Biochemist: The target is a DUF4222 domain-containing protein, possibly just one domain of it: MFRIIQPNTWHADPHGAPCKILRATHEVIHYIRNGRTCIASMGRFNQDFEPLTKAEAERIAEEIETA

The starting design is a 78-residue helical minibinder: SEEDDIKERLLDLQDLIEMIKKSRKSPKKVKEYMQQFRKMASQLAKDIKRMKKFRKRLKKLEKEFNKVAKKILKEHSQ

The predicted pose of the binder on its target:
Amino acid sequence: MFRIIQPNTWHADPHGAPCKILRATHEVIHYIRNGRTCIASMGRFNQDFEPLTKAEAERIAEEIETA
Amino acid sequence: SEEDDIKERLLDLQDLIEMIKKSRKSPKKVKEYMQQFRKMASQLAKDIKRMKKFRKRLKKLEKEFNKVAKKILKEHSQ
């Protein structure tokens, strides 16, 4: 299953932790989690990560700025 | 949690090993992924210094990485 993953969007990892997408290729996703640059295979990302809604992403980004 | 963060970072490293294997025909991708593995593994090792369970898992991944890297780099030098 192919998905178009846009830079600067937010997803949740399997534990609910917010992840900001930096860039994506058909093979890998580069993202930021807990202030670290991370990598996931496209297969694992599609299986285990969930896209956040625009409202959820905005709420999380605001919380990070005020923290 | 801290343990959840560490578990995800170990999965990232495992993915990198598989991507290196899949990208063996591309020296550019292999070089990039190996550099990422080394950086991420070093940072994780510092964070799990006193966590014996996670240190064992990281050492297993590093051993597999070194085996794969040695084989691929040898192939590229032929």

Where does it sit?

Structural biologist: Its first two helices cover the target's strands around Val28 and Ile39, beside a basic patch of Arg33, Arg36 and Arg44. All structures and outcomes here are computed, not measured. Each step modifies the best design so far, the template.

Biochemist: Imagine E18M/V30S, replacing two residues without steady target contacts. How would affinity compare?

Structural biologist: Predicted affinity is higher, and this becomes the template. Met18 grazes target Ser41 and Ser30 makes no lasting contact, so the contacts hardly explain the gain.

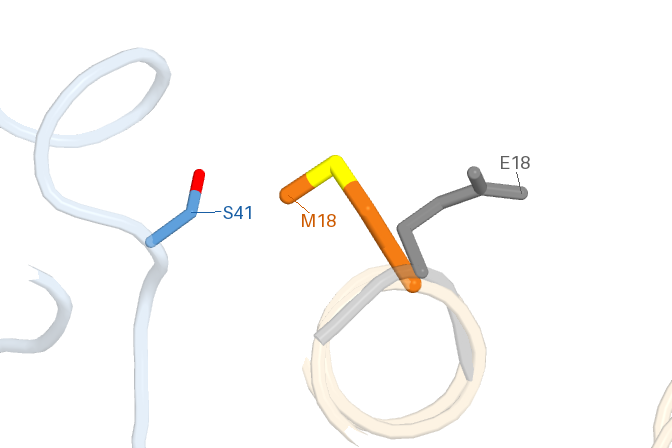
E18M beside target Ser41, with the old side chain gray, the new orange and the target blue. The close-ups each come from a single predicted structure, whose polar contacts are dashed; a bond that most other predictions lack is treated as absent in the text.

Biochemist: Binder Asp5 pairs with target Arg33 and Arg36, while Tyr33 contacts target Glu27 and Ile39. Does D5S/Y33H reduce affinity?

Structural biologist: Yes, sharply, in the prediction. No reliable binding arrangement emerges. Losing Asp5's salt bridges could matter, but either replacement may be responsible.

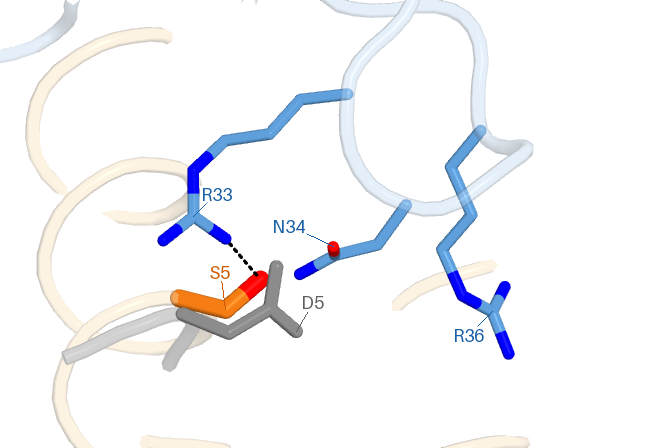
D5S with target Arg33, Asn34 and Arg36.

Biochemist: Asp4 touches target His15; Asp12 hydrogen-bonds to target Tyr31 and pairs with Arg33 and Arg44. Which way does binding move with D4T/D12F?

Structural biologist: Steeply downward, as modelled, and the binder cannot be placed confidently. Phenylalanine plausibly suits that polar cluster badly, though Thr4 may contribute.

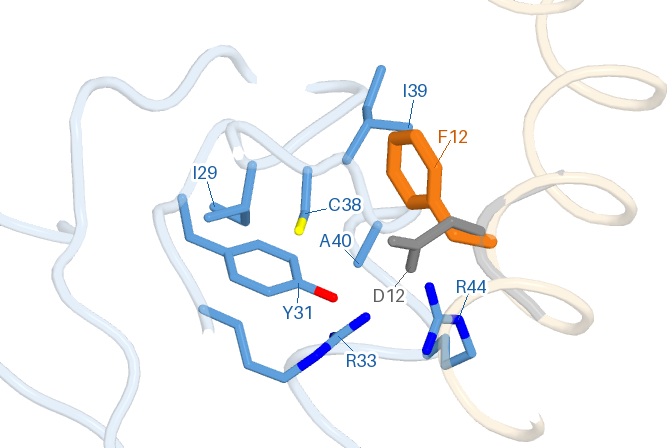
D12F laid onto the template's pose, near target Tyr31, Arg33 and Arg44.

Biochemist: Glu8 hydrogen-bonds to target His15 and pairs with Arg44; Leu16 rests on target Ile39. Does E8V/L16I make a weaker binder?

Structural biologist: Yes, weaker by prediction. Ile16 still meets Ile39, but Val8 touches only target Arg33, and several contacts with target Glu27 disappear. The lost polar interactions probably count.

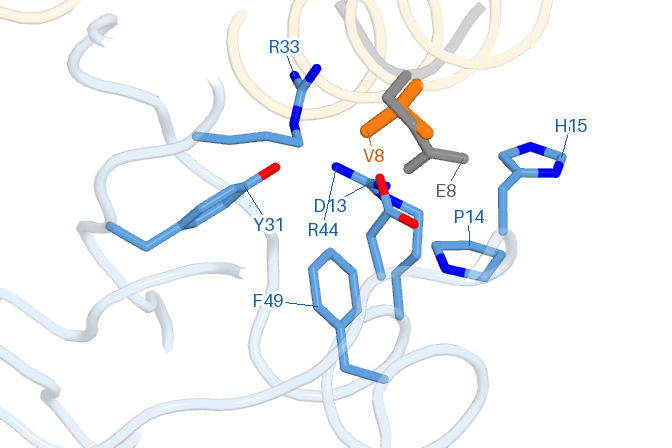
E8V with target His15, Arg33 and Arg44.

Biochemist: Leu16 meets target Ile39, Met19 lies against target Glu27 and Val28, and Gln43 has no steady partner. Might L16A/M19L/Q43E bind more poorly?

Structural biologist: No, it is expected to bind better, and becomes the template. Ala16 only brushes Ile39, Leu19 keeps methionine's partners, and Glu43 reaches target Arg36. Binder Glu32, Tyr33 and Gln36 gain contacts with target Arg23, Val28 and the Thr37 backbone, respectively. Perhaps less bulk lets helix 2 settle, though no replacement earns sole credit.

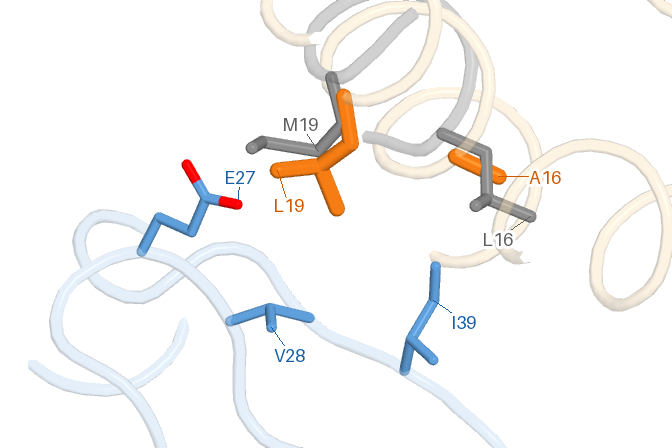
M19L and L16A with target Glu27, Val28 and Ile39.

Biochemist: Asp5 and Glu8 engage the target's arginines, and Asp15 bonds to its Ser41 and Arg44. Does D5E/E8D/D15F render the binder less effective?

Structural biologist: Yes, far less in the prediction, with no trustworthy placement. Phenylalanine cannot supply Asp15's polar bonds, and the swapped acids may have unsuitable reach.

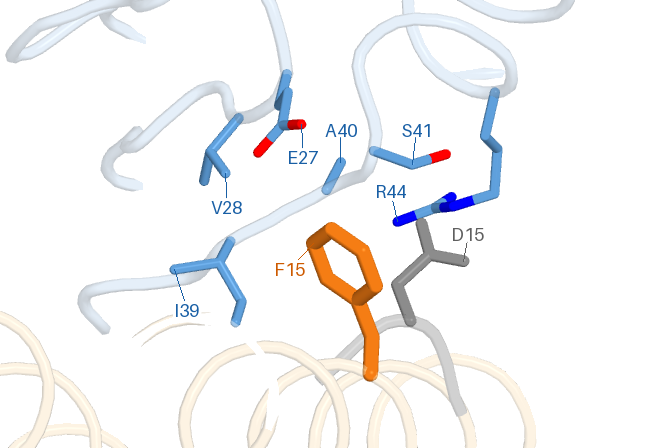
D15F with target Ser41 and Arg44.

Biochemist: Ala16 skims target Ile39, and the binder's Lys39 hydrogen-bonds to target Thr37. How would A16M/K39Q compare?

Structural biologist: Computed affinity is much lower. Met16 presses against Ile39, Gln39 loses Thr37, and binder Glu32 and Tyr33 lose their partners. Added bulk and a missing hydrogen bond may both loosen helix 2.

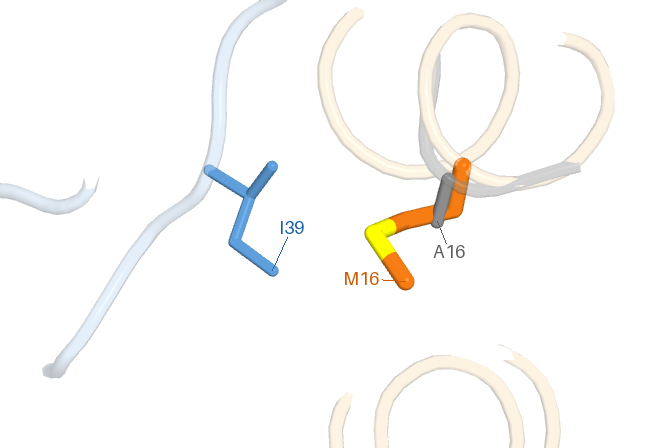
A16M beside target Ile39.

Biochemist: Glu8 bridges target His15 and Arg44, and Leu11 leans on that arginine. Does E8N/L11D reduce affinity?

Structural biologist: Yes, predicted affinity falls. Asp11 still touches Arg44, and Asn8 hydrogen-bonds to target Tyr31 and Arg44. These apparently cannot make up for the lost salt bridge and His15 contact.

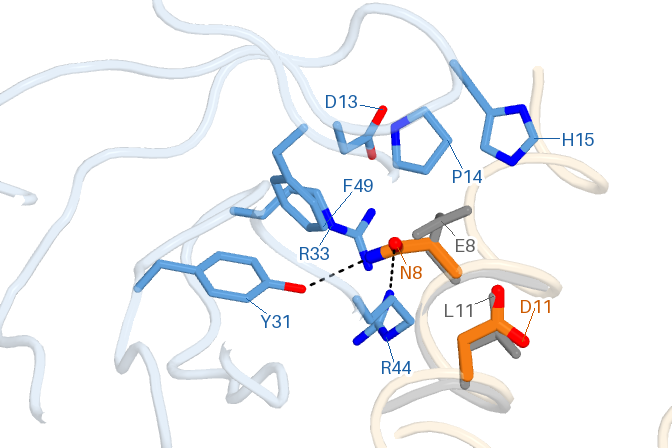
E8N and L11D with target His15, Tyr31 and Arg44.

Biochemist: Ala16 just reaches target Ile39, while His76, on helix 3, has no steady contact. Where does A16L/H76N move binding?

Structural biologist: Downward, by prediction. Leu16 regains packing against Ile39, but the three contacts gained earlier by binder Glu32, Tyr33 and Gln36 vanish. Since Asn76 stays off the target, this suggests position 16 should be small.

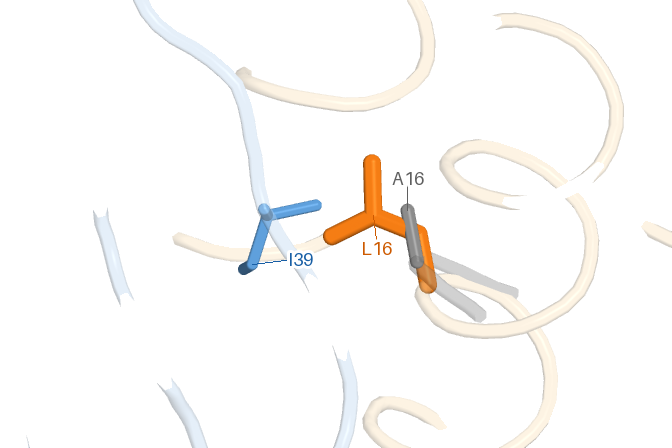
A16L beside target Ile39.

Biochemist: Asp4 and Glu8 both touch target His15, and Asp47 pairs with target Arg36. Does D4E/E8D/D47S weaken binding?

Structural biologist: Yes, greatly, as modelled. Glu4 and Asp8 retain His15, but Asp8 loses target Arg44 and Ser47 scarcely reaches Arg36. Two missing salt bridges are the likely cost.

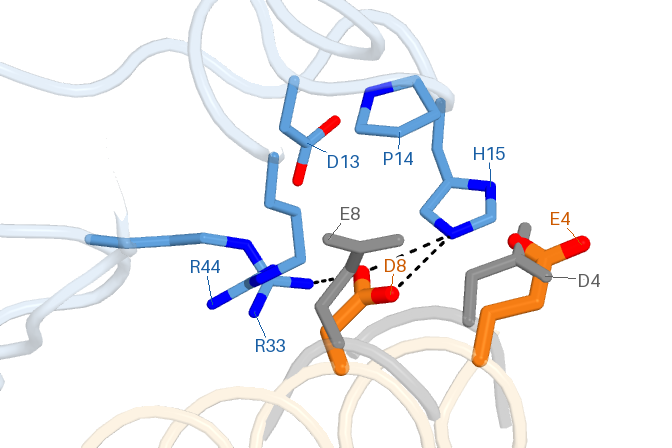
E8D and D4E with target Asp13, His15 and Arg44.

Biochemist: Leu11 touches target Arg44, Gln36 hydrogen-bonds to target Thr37, and Met40 covers target Cys38 and Ile39. Might L11A/Q36Y/M40D bind more poorly?

Structural biologist: Yes, poorer binding is expected. Ala11 still touches Arg44, Tyr36 hydrogen-bonds to target His30 instead, and Asp40 gives up methionine's packing. Binder Lys39 also releases Thr37, so lost bonds to that strand may be responsible.

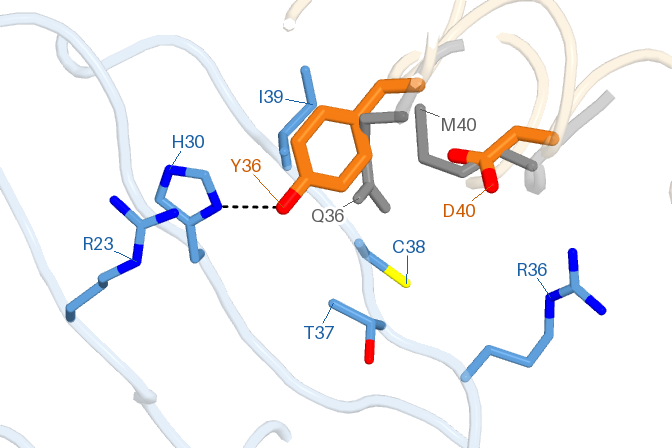
Q36Y and M40D with target His30, Thr37, Cys38 and Ile39.

Biochemist: Ala16 and Met18 graze target Ile39 and Ser41, while Leu19 sits against target Glu27 and Val28. Does A16L/M18Q/L19A make the binder less effective?

Structural biologist: Yes, according to the prediction. Leu16 contacts Ile39, Gln18 has no steady partner, and Ala19 hardly reaches its neighbours. Helix 2 again loses polar bonds, consistent with crowding at 16, though reduced packing at 19 could contribute.

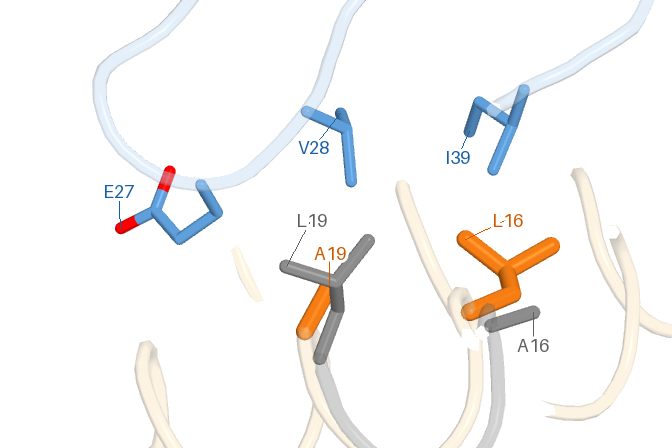
L19A and A16L with target Glu27, Val28 and Ile39.

Biochemist: Imagine E8N/L11V/D15E, replacing three residues that all contact target Arg44. How would affinity compare?

Structural biologist: It is predicted to be far lower. All three still touch Arg44, but neither Asn8 nor Glu15 forms a salt bridge. Geometry seems to matter alongside charge.

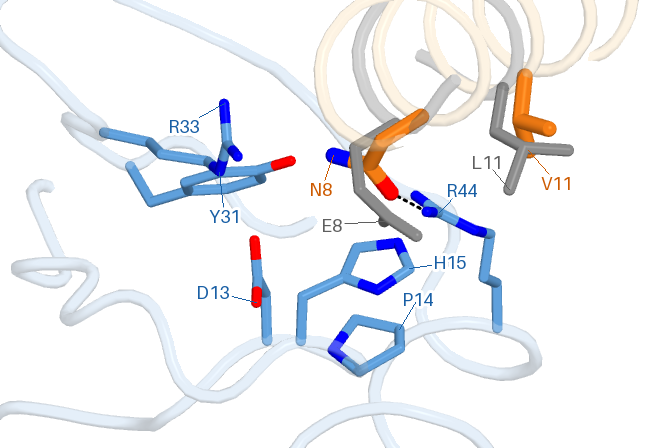
E8N and L11V with target His15 and Arg44.

Biochemist: Glu8 holds target His15 and Arg44; Leu19 and Tyr33 both meet target Glu27 and Val28. Does E8Y/L19I/Y33V reduce affinity?

Structural biologist: Yes, computed affinity drops steeply. Tyr8 lies against target Pro14 and His15 without polar bonds, Ile19 touches target Val28 and Ser41, and Val33 merely skims target Ile39. Both ends of the interface probably suffer.

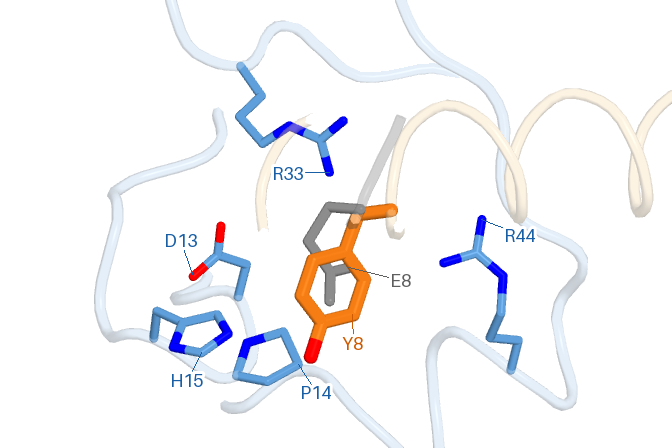
E8Y with target Pro14, His15 and Arg44.

Biochemist: Binder Arg9 sits near the like-charged target Arg36, and binder Gln36 bonds to target Thr37. Which direction does R9Q/Q36F take binding?

Structural biologist: Downward, in the model. Gln9 still touches Arg36, and Phe36 rests on target Cys38 and Ile39 without glutamine's hydrogen bonds. Binder Asp5 and Glu32 each lose a salt bridge. These losses apparently outweigh any relief from repulsion.

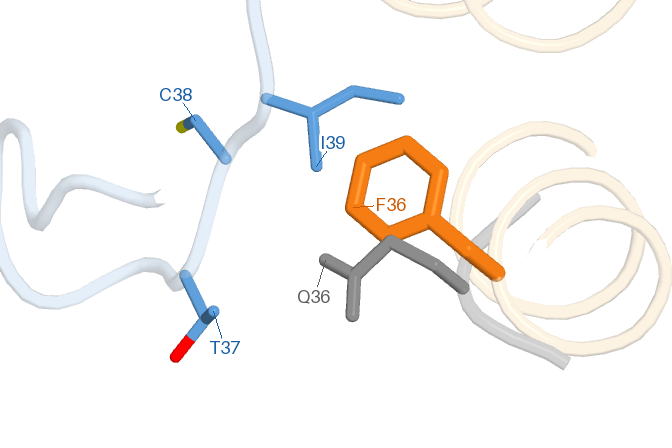
Q36F with target Thr37, Cys38 and Ile39.

Biochemist: Leu11 meets target Arg44, Met40 covers target Cys38 and Ile39, and Lys71 has no steady contact. Does L11A/M40D/K71R make a weaker binder?

Structural biologist: No, predicted binding is about unchanged, and the template stays. Ala11 grazes Arg44, Asp40 grazes target Thr37, and Arg71 remains uninvolved. This suggests that Q36Y drove the earlier decline with L11A/M40D.

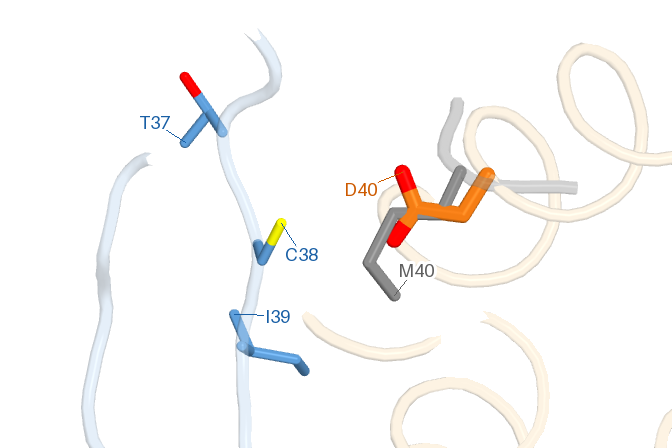
M40D with target Thr37, Cys38 and Ile39.

Biochemist: Which design is best overall?

Structural biologist: The one carrying L16A/E18M/M19L/V30S/Q43E, with a confidently modelled interface and far better predicted binding than the start: SEEDDIKERLLDLQDAIMLIKKSRKSPKKSKEYMQQFRKMASELAKDIKRMKKFRKRLKKLEKEFNKVAKKILKEHSQ

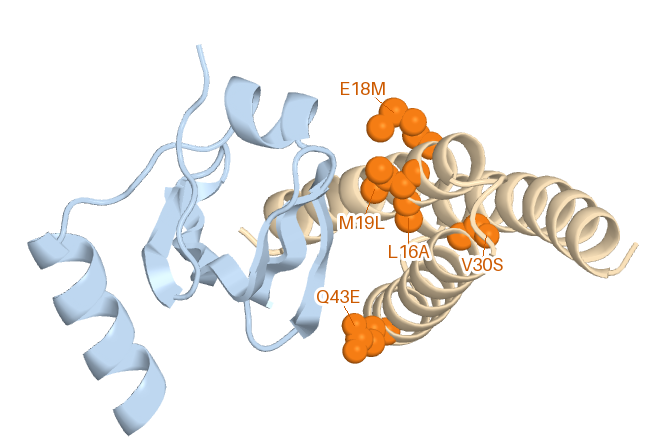
The final complex, with the target pale blue, the binder pale orange and the changed side chains as orange spheres.

Biochemist: What does this target want from a binder?

Structural biologist: The predictions favor an acidic face on helix 1: Asp5 for target Arg33 and Arg36, and Glu8, Asp12 and Asp15 around target Arg44, also hydrogen-bonding to its His15, Tyr31 and Ser41. They favor a small Ala16 near target Ile39, with Leu19 and Tyr33 covering target Val28. Along helix 2, they favor hydrogen-bonding Gln36 at target Thr37, acidic Glu32 at target Arg23, and Glu43 and Asp47 near target Arg36. Binder positions 11 and 40 look more tolerant.

They argue against neutralizing or resizing the key helix 1 acids, adding bulk at 16, or placing an aromatic ring at binder position 36. Because the replacements come in groups, each single-position preference remains an inference.